Biochemist: The target is tubulin-specific chaperone A from Sesamum, possibly just one domain: MDELEHIEKETVTLKGRRTSLHSTLKRKKKLSHDAQAKVHEVEKDIATLESTDPLEDAIVEDLEYSRASLEILKEDLKSLNLFA

The starting design is a 73-residue minibinder: MEEEERDRERKRYRKELVRRIARALEEILDILLEIVEQMPDNPDVDDEVEKLVERLRKAMKKAFKKRRKKKDD

Where do they meet?

Structural biologist: The binder's first helix lies along a largely helical target surface, covering hydrophobic residues such as L31, V42, L49, L73 and L80 amid charged neighbours. Its second helix reaches target Y65 and D76, and the connecting loop meets target F83. All structures and binding effects here are computed predictions, not experimental measurements.

Biochemist: What happens with the binder replacements R20L and I28L?

Structural biologist: This candidate is predicted to bind more weakly than the start, which remains the baseline. In the first helix, L20 gives up arginine's salt bridge to target D45, while L28 keeps isoleucine's contacts and adds target A35. The lost bridge is a plausible cause, though neither replacement is isolated.

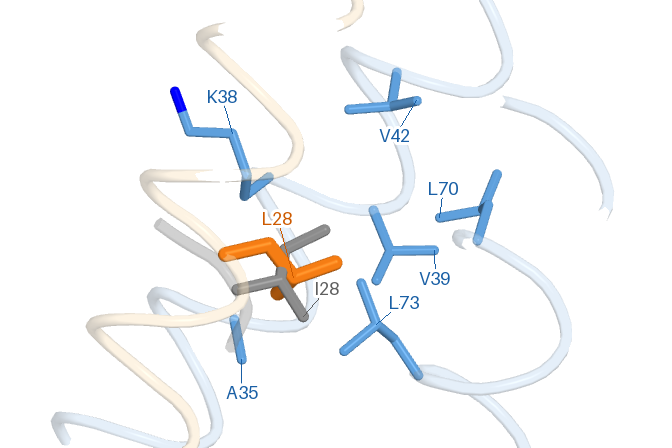
I28L near target A35, K38, V39 and L73, with the old side chain gray, the new one orange and target residues blue. Dashes in these pictures mark polar contacts in a single prediction; the text goes by what most predictions agree on, which may be fewer bonds.

Biochemist: And A24K with L56K?

Structural biologist: Predicted binding is about the same, so the baseline stays. A24 only grazes target V42, whereas lysine rests against it and forms salt bridges with target E41 and D45. In the second helix, K56 loses leucine's packing against target L73 and D76. Gain and loss may cancel.

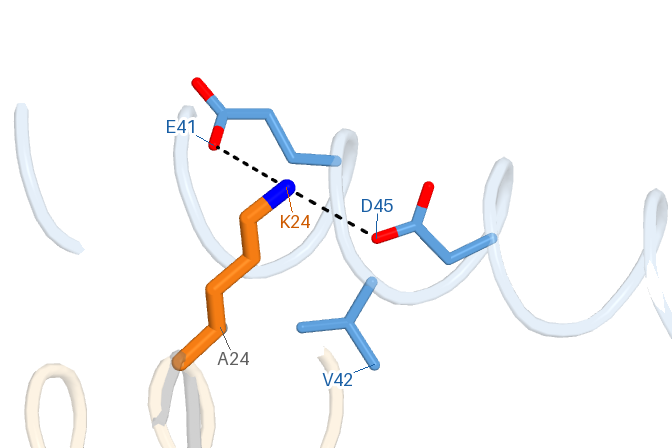
A24K beside target E41, V42 and D45.

Biochemist: What about V45L and A59P?

Structural biologist: They are predicted to be tolerated, without benefit, and are not kept. Either loop residue at 45 contacts target F83. In the second helix, P59 loses alanine's backbone hydrogen bond to target Y65, apparently at little cost.

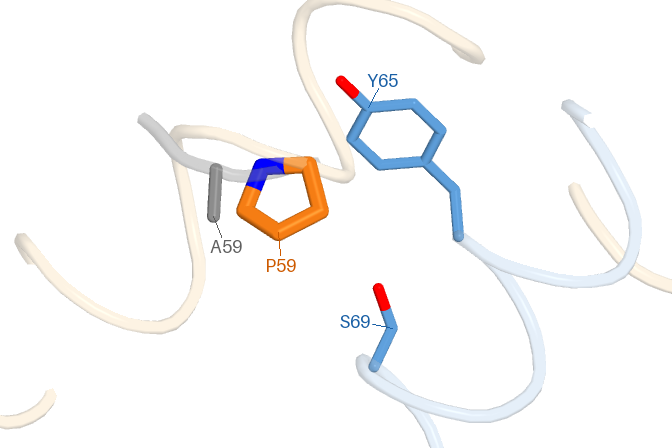
A59P with target Y65 and S69.

Biochemist: How do K11R and A63M fare?

Structural biologist: Expected binding hardly moves, and the baseline stands. Both lysine and arginine at 11 merely brush target E56, and M63, though larger, engages target Y65 less than alanine does.

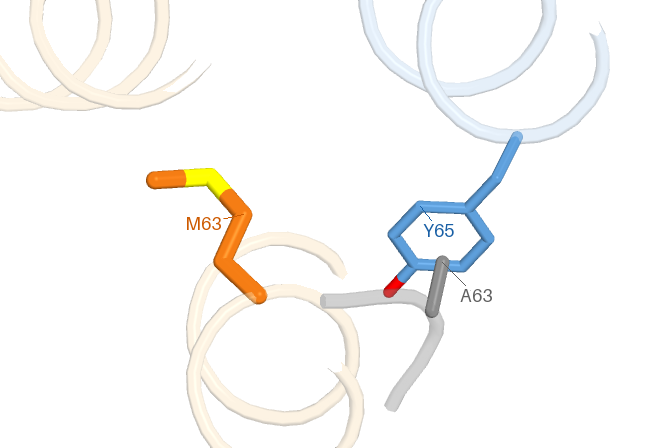
A63M near target Y65, with the old binder overlaid on the new pose.

Biochemist: Suppose V18P accompanies L56K?

Structural biologist: That candidate is expected to be a weaker binder and is dropped. Position 18 trades target I59 and D62 for L49, K56 again makes no lasting contact, and binder R14 loses its salt bridge to target E56. Proline may distort the first helix, and this time there is no K24 to offset any cost of K56.

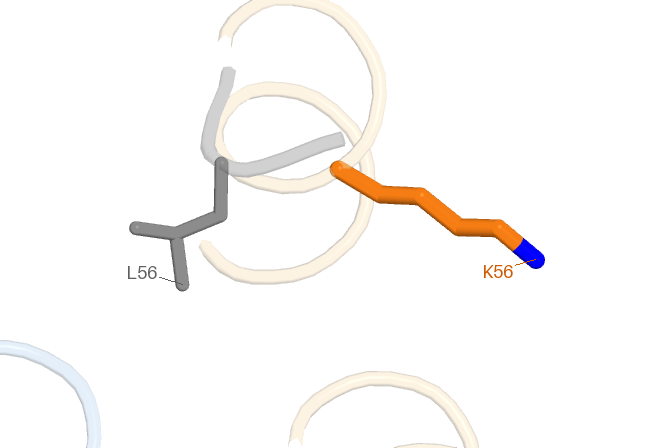
L56K, with the old binder overlaid on the new pose and no target residue near enough to draw.

Biochemist: What do E34L and D73E do?

Structural biologist: They are predicted to be neutral and are left behind. L34 still meets target L31 but cannot form glutamate's salt bridge with target R27. The binder's terminal residue has no stable partner either way.

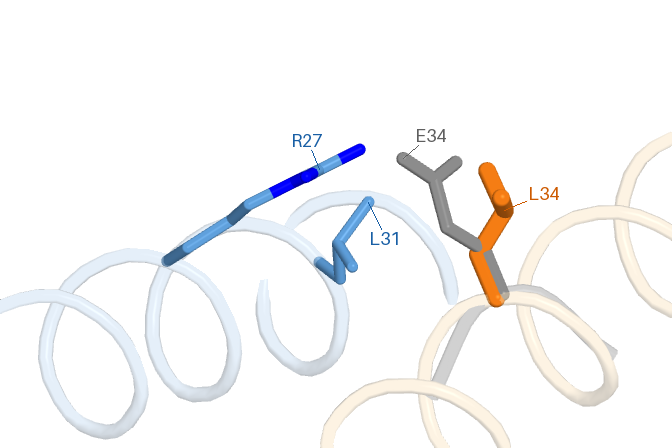
E34L beside target R27 and L31.

Biochemist: And Q38L with A59M?

Structural biologist: This candidate is predicted to bind more tightly and becomes the baseline. At the end of the first helix, Q38 contacts only target R27, while leucine also reaches T24 and K28. M59 exchanges the backbone hydrogen bond to target Y65 for packing against S69, I72 and L73. Binder E48 and V49 also settle against target F83. Broader nonpolar contact probably helps, but the credit cannot be divided.

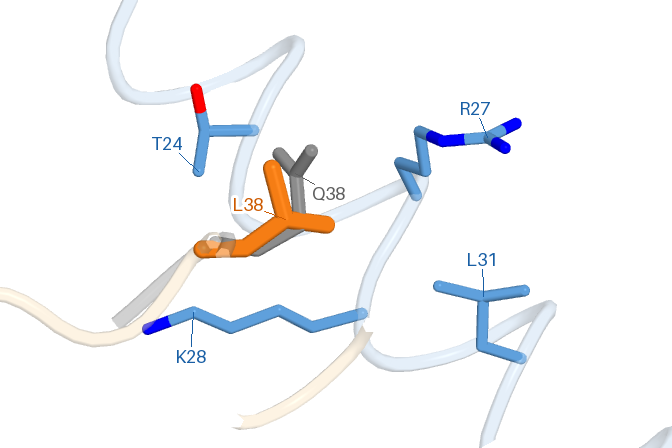
Q38L among target T24, R27, K28 and L31.

Biochemist: What comes of R20K and I35M?

Structural biologist: The pair is predicted to be advantageous, and both join the baseline. K20 preserves the salt bridge to target D45 and adds one to E41. M35 retains isoleucine's contacts with target L31 and L80 and extends to S32 and L77, suggesting that a longer, flexible side chain fits this space.

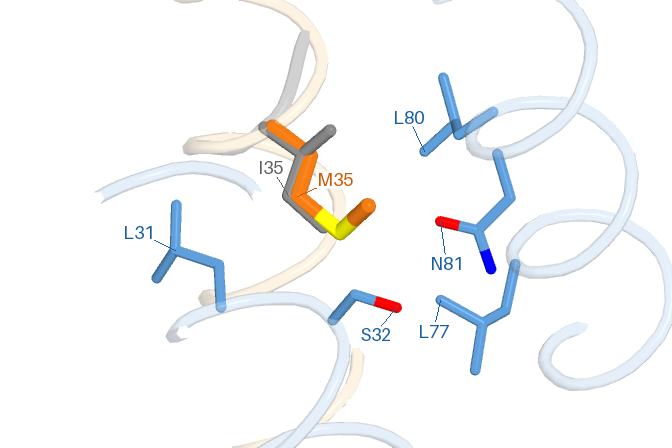
I35M among target L31, S32, L77 and L80.

Biochemist: How about L38T and E48R?

Structural biologist: They are predicted to be damaging and are discarded. T38 loses leucine's contacts with target R27 and K28. R48 leaves target F83, as do binder M39, V45 and V49. Uncovering that aromatic ring may account for part of the loss.

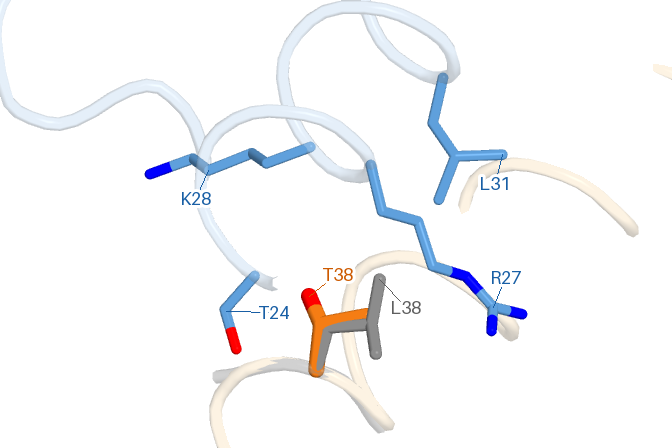
L38T near target T24, R27 and K28.

Biochemist: And L38R with L56R?

Structural biologist: This candidate is expected to bind more weakly, so the baseline holds. R38 loses target K28 and puts its positive charge beside target R27, which probably repels it. R56 lacks even leucine's faint contact with target L73 and D76.

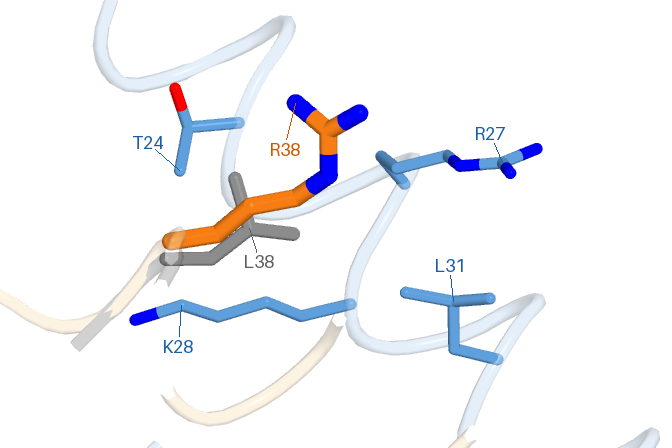
L38R near target R27, K28 and L31.

Biochemist: What follows from L52R and M59D?

Structural biologist: A weaker binder is expected, and neither is kept. R52 gains a salt bridge to target D76 but loses leucine's contact with target L80. D59 abandons methionine's packing against target S69, I72 and L73. A short, charged side chain seems poorly suited to that mostly nonpolar patch, although R52 may contribute.

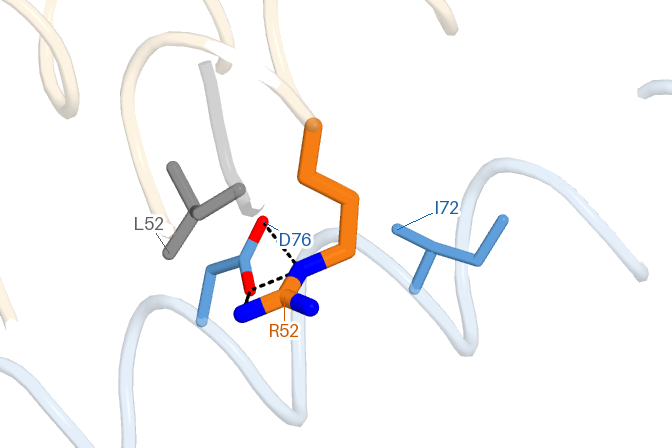
L52R near target I72 and D76, with the old binder overlaid on the new pose.

Biochemist: What about A24V with L38A?

Structural biologist: Predicted binding is essentially unchanged, as is the baseline. V24 sits against target K38 and V42, which alanine scarcely reaches, while A38 surrenders most of leucine's contact with target R27 and K28. One replacement may compensate for the other.

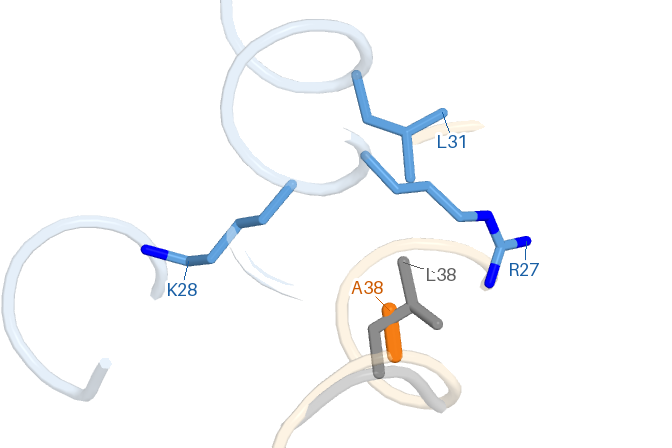
L38A beside target R27, K28 and L31.

Biochemist: And A24T with L29I?

Structural biologist: This candidate is expected to be a stronger binder and is the new baseline. T24 packs against target K38 and V42, and binder E27 and I31 also close onto that lysine. I29 meets target L73, just as leucine does. Binder L38 loses a backbone hydrogen bond to target K28 but keeps its packing. Filling the gap at 24 is a plausible explanation, though I29 could matter too.

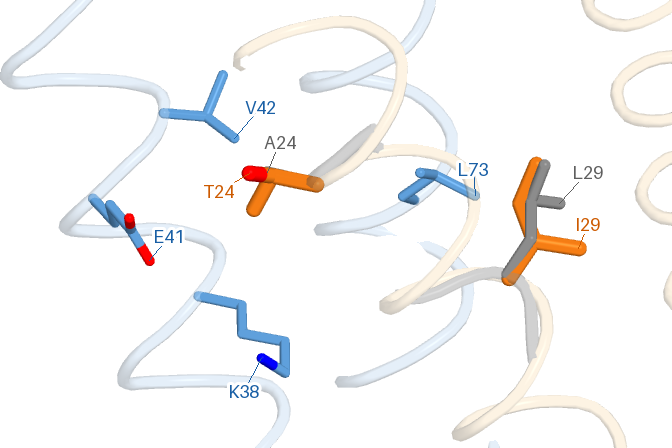
A24T and L29I with target K38, E41, V42 and L73.

Biochemist: How do I28W and K70N compare?

Structural biologist: That candidate is predicted to bind far more weakly and is rejected. W28 keeps isoleucine's partners, adds target A35 and L77, and hydrogen-bonds to the A35 backbone. Yet binder R14 and V18 lose target I59, and binder L25 loses target S66, so the bulky ring may wedge the helices apart. N70 also forfeits lysine's salt bridge to target D62.

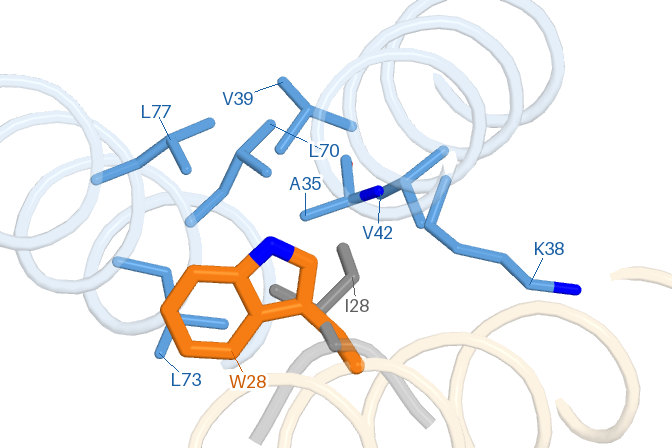
I28W among target A35, K38, V39, L73 and L77.

Biochemist: What happens with L17M and R55K?

Structural biologist: They are predicted to be damaging, so the baseline remains. M17 keeps target D45 and L49 but loses T48. K55, like arginine, contacts target I72 and pairs with D76. These small differences do not clearly explain the result.

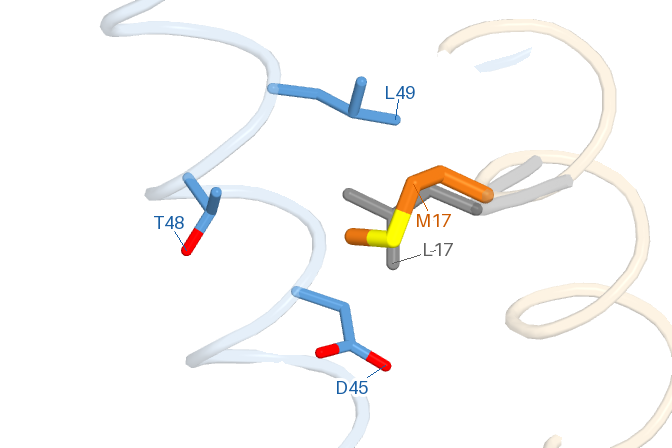
L17M beside target D45, T48 and L49.

Biochemist: And L17M with R14Q?

Structural biologist: Together they are predicted to be tolerated, with no gain, and are not adopted. Q14 swaps arginine's salt bridge to target E56 for hydrogen bonds to the backbone of target T52, P54 and E56 and to the T52 side chain, perhaps an even trade. Here M17 retains all of leucine's partners, including target T48.

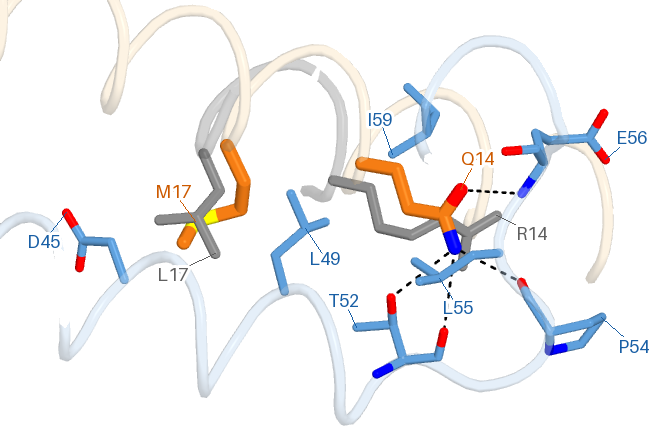
R14Q and L17M with target D45, L49, T52, P54 and E56.

Biochemist: Which design is best overall?

Structural biologist: The one carrying R20K, A24T, L29I, I35M, Q38L and A59M. Its interface is confidently modelled, and it is predicted to bind far more tightly than the start.

Its sequence is: MEEEERDRERKRYRKELVRKIARTLEEIIDILLEMVELMPDNPDVDDEVEKLVERLRKMMKKAFKKRRKKKDD

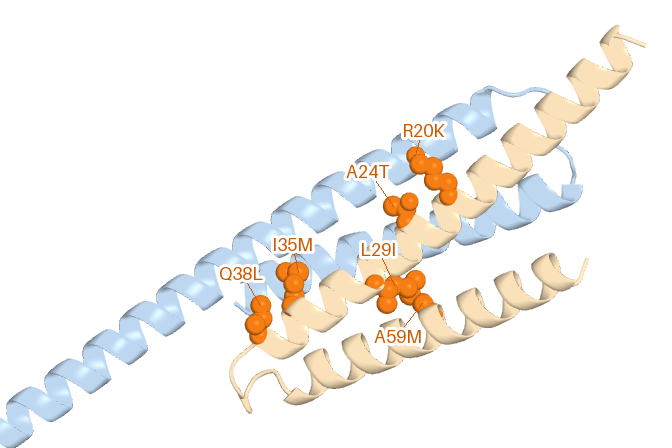
The whole final complex, with the target pale blue, the binder pale orange and side chains that differ from the start as orange spheres.

Biochemist: What does this target want from a binder?

Structural biologist: The predictions favor a long hydrophobic stripe on the first helix: binder L17, V18, I21, L25, I28, I29, I31, L32 and M35. They also favor a modest side chain such as threonine at 24, leucine at 38, methionine at 59 against target I72 and L73, and binder M39, V45, E48 and V49 around target F83. Complementary charges border this core: binder R14 pairs with target E56, K20 with target E41 and D45, E27 with target K38, R55 with target D76, and K66 and K70 with target D62.

Because the replacements come in pairs, lessons about single positions are inferences. Still, the predictions argue against a bulky ring at binder position 28, proline at 18, aspartate at 59, arginine or threonine at 38, and removing the positive charge at 20. They favor filling small gaps while preserving the packing along the rest of the helix.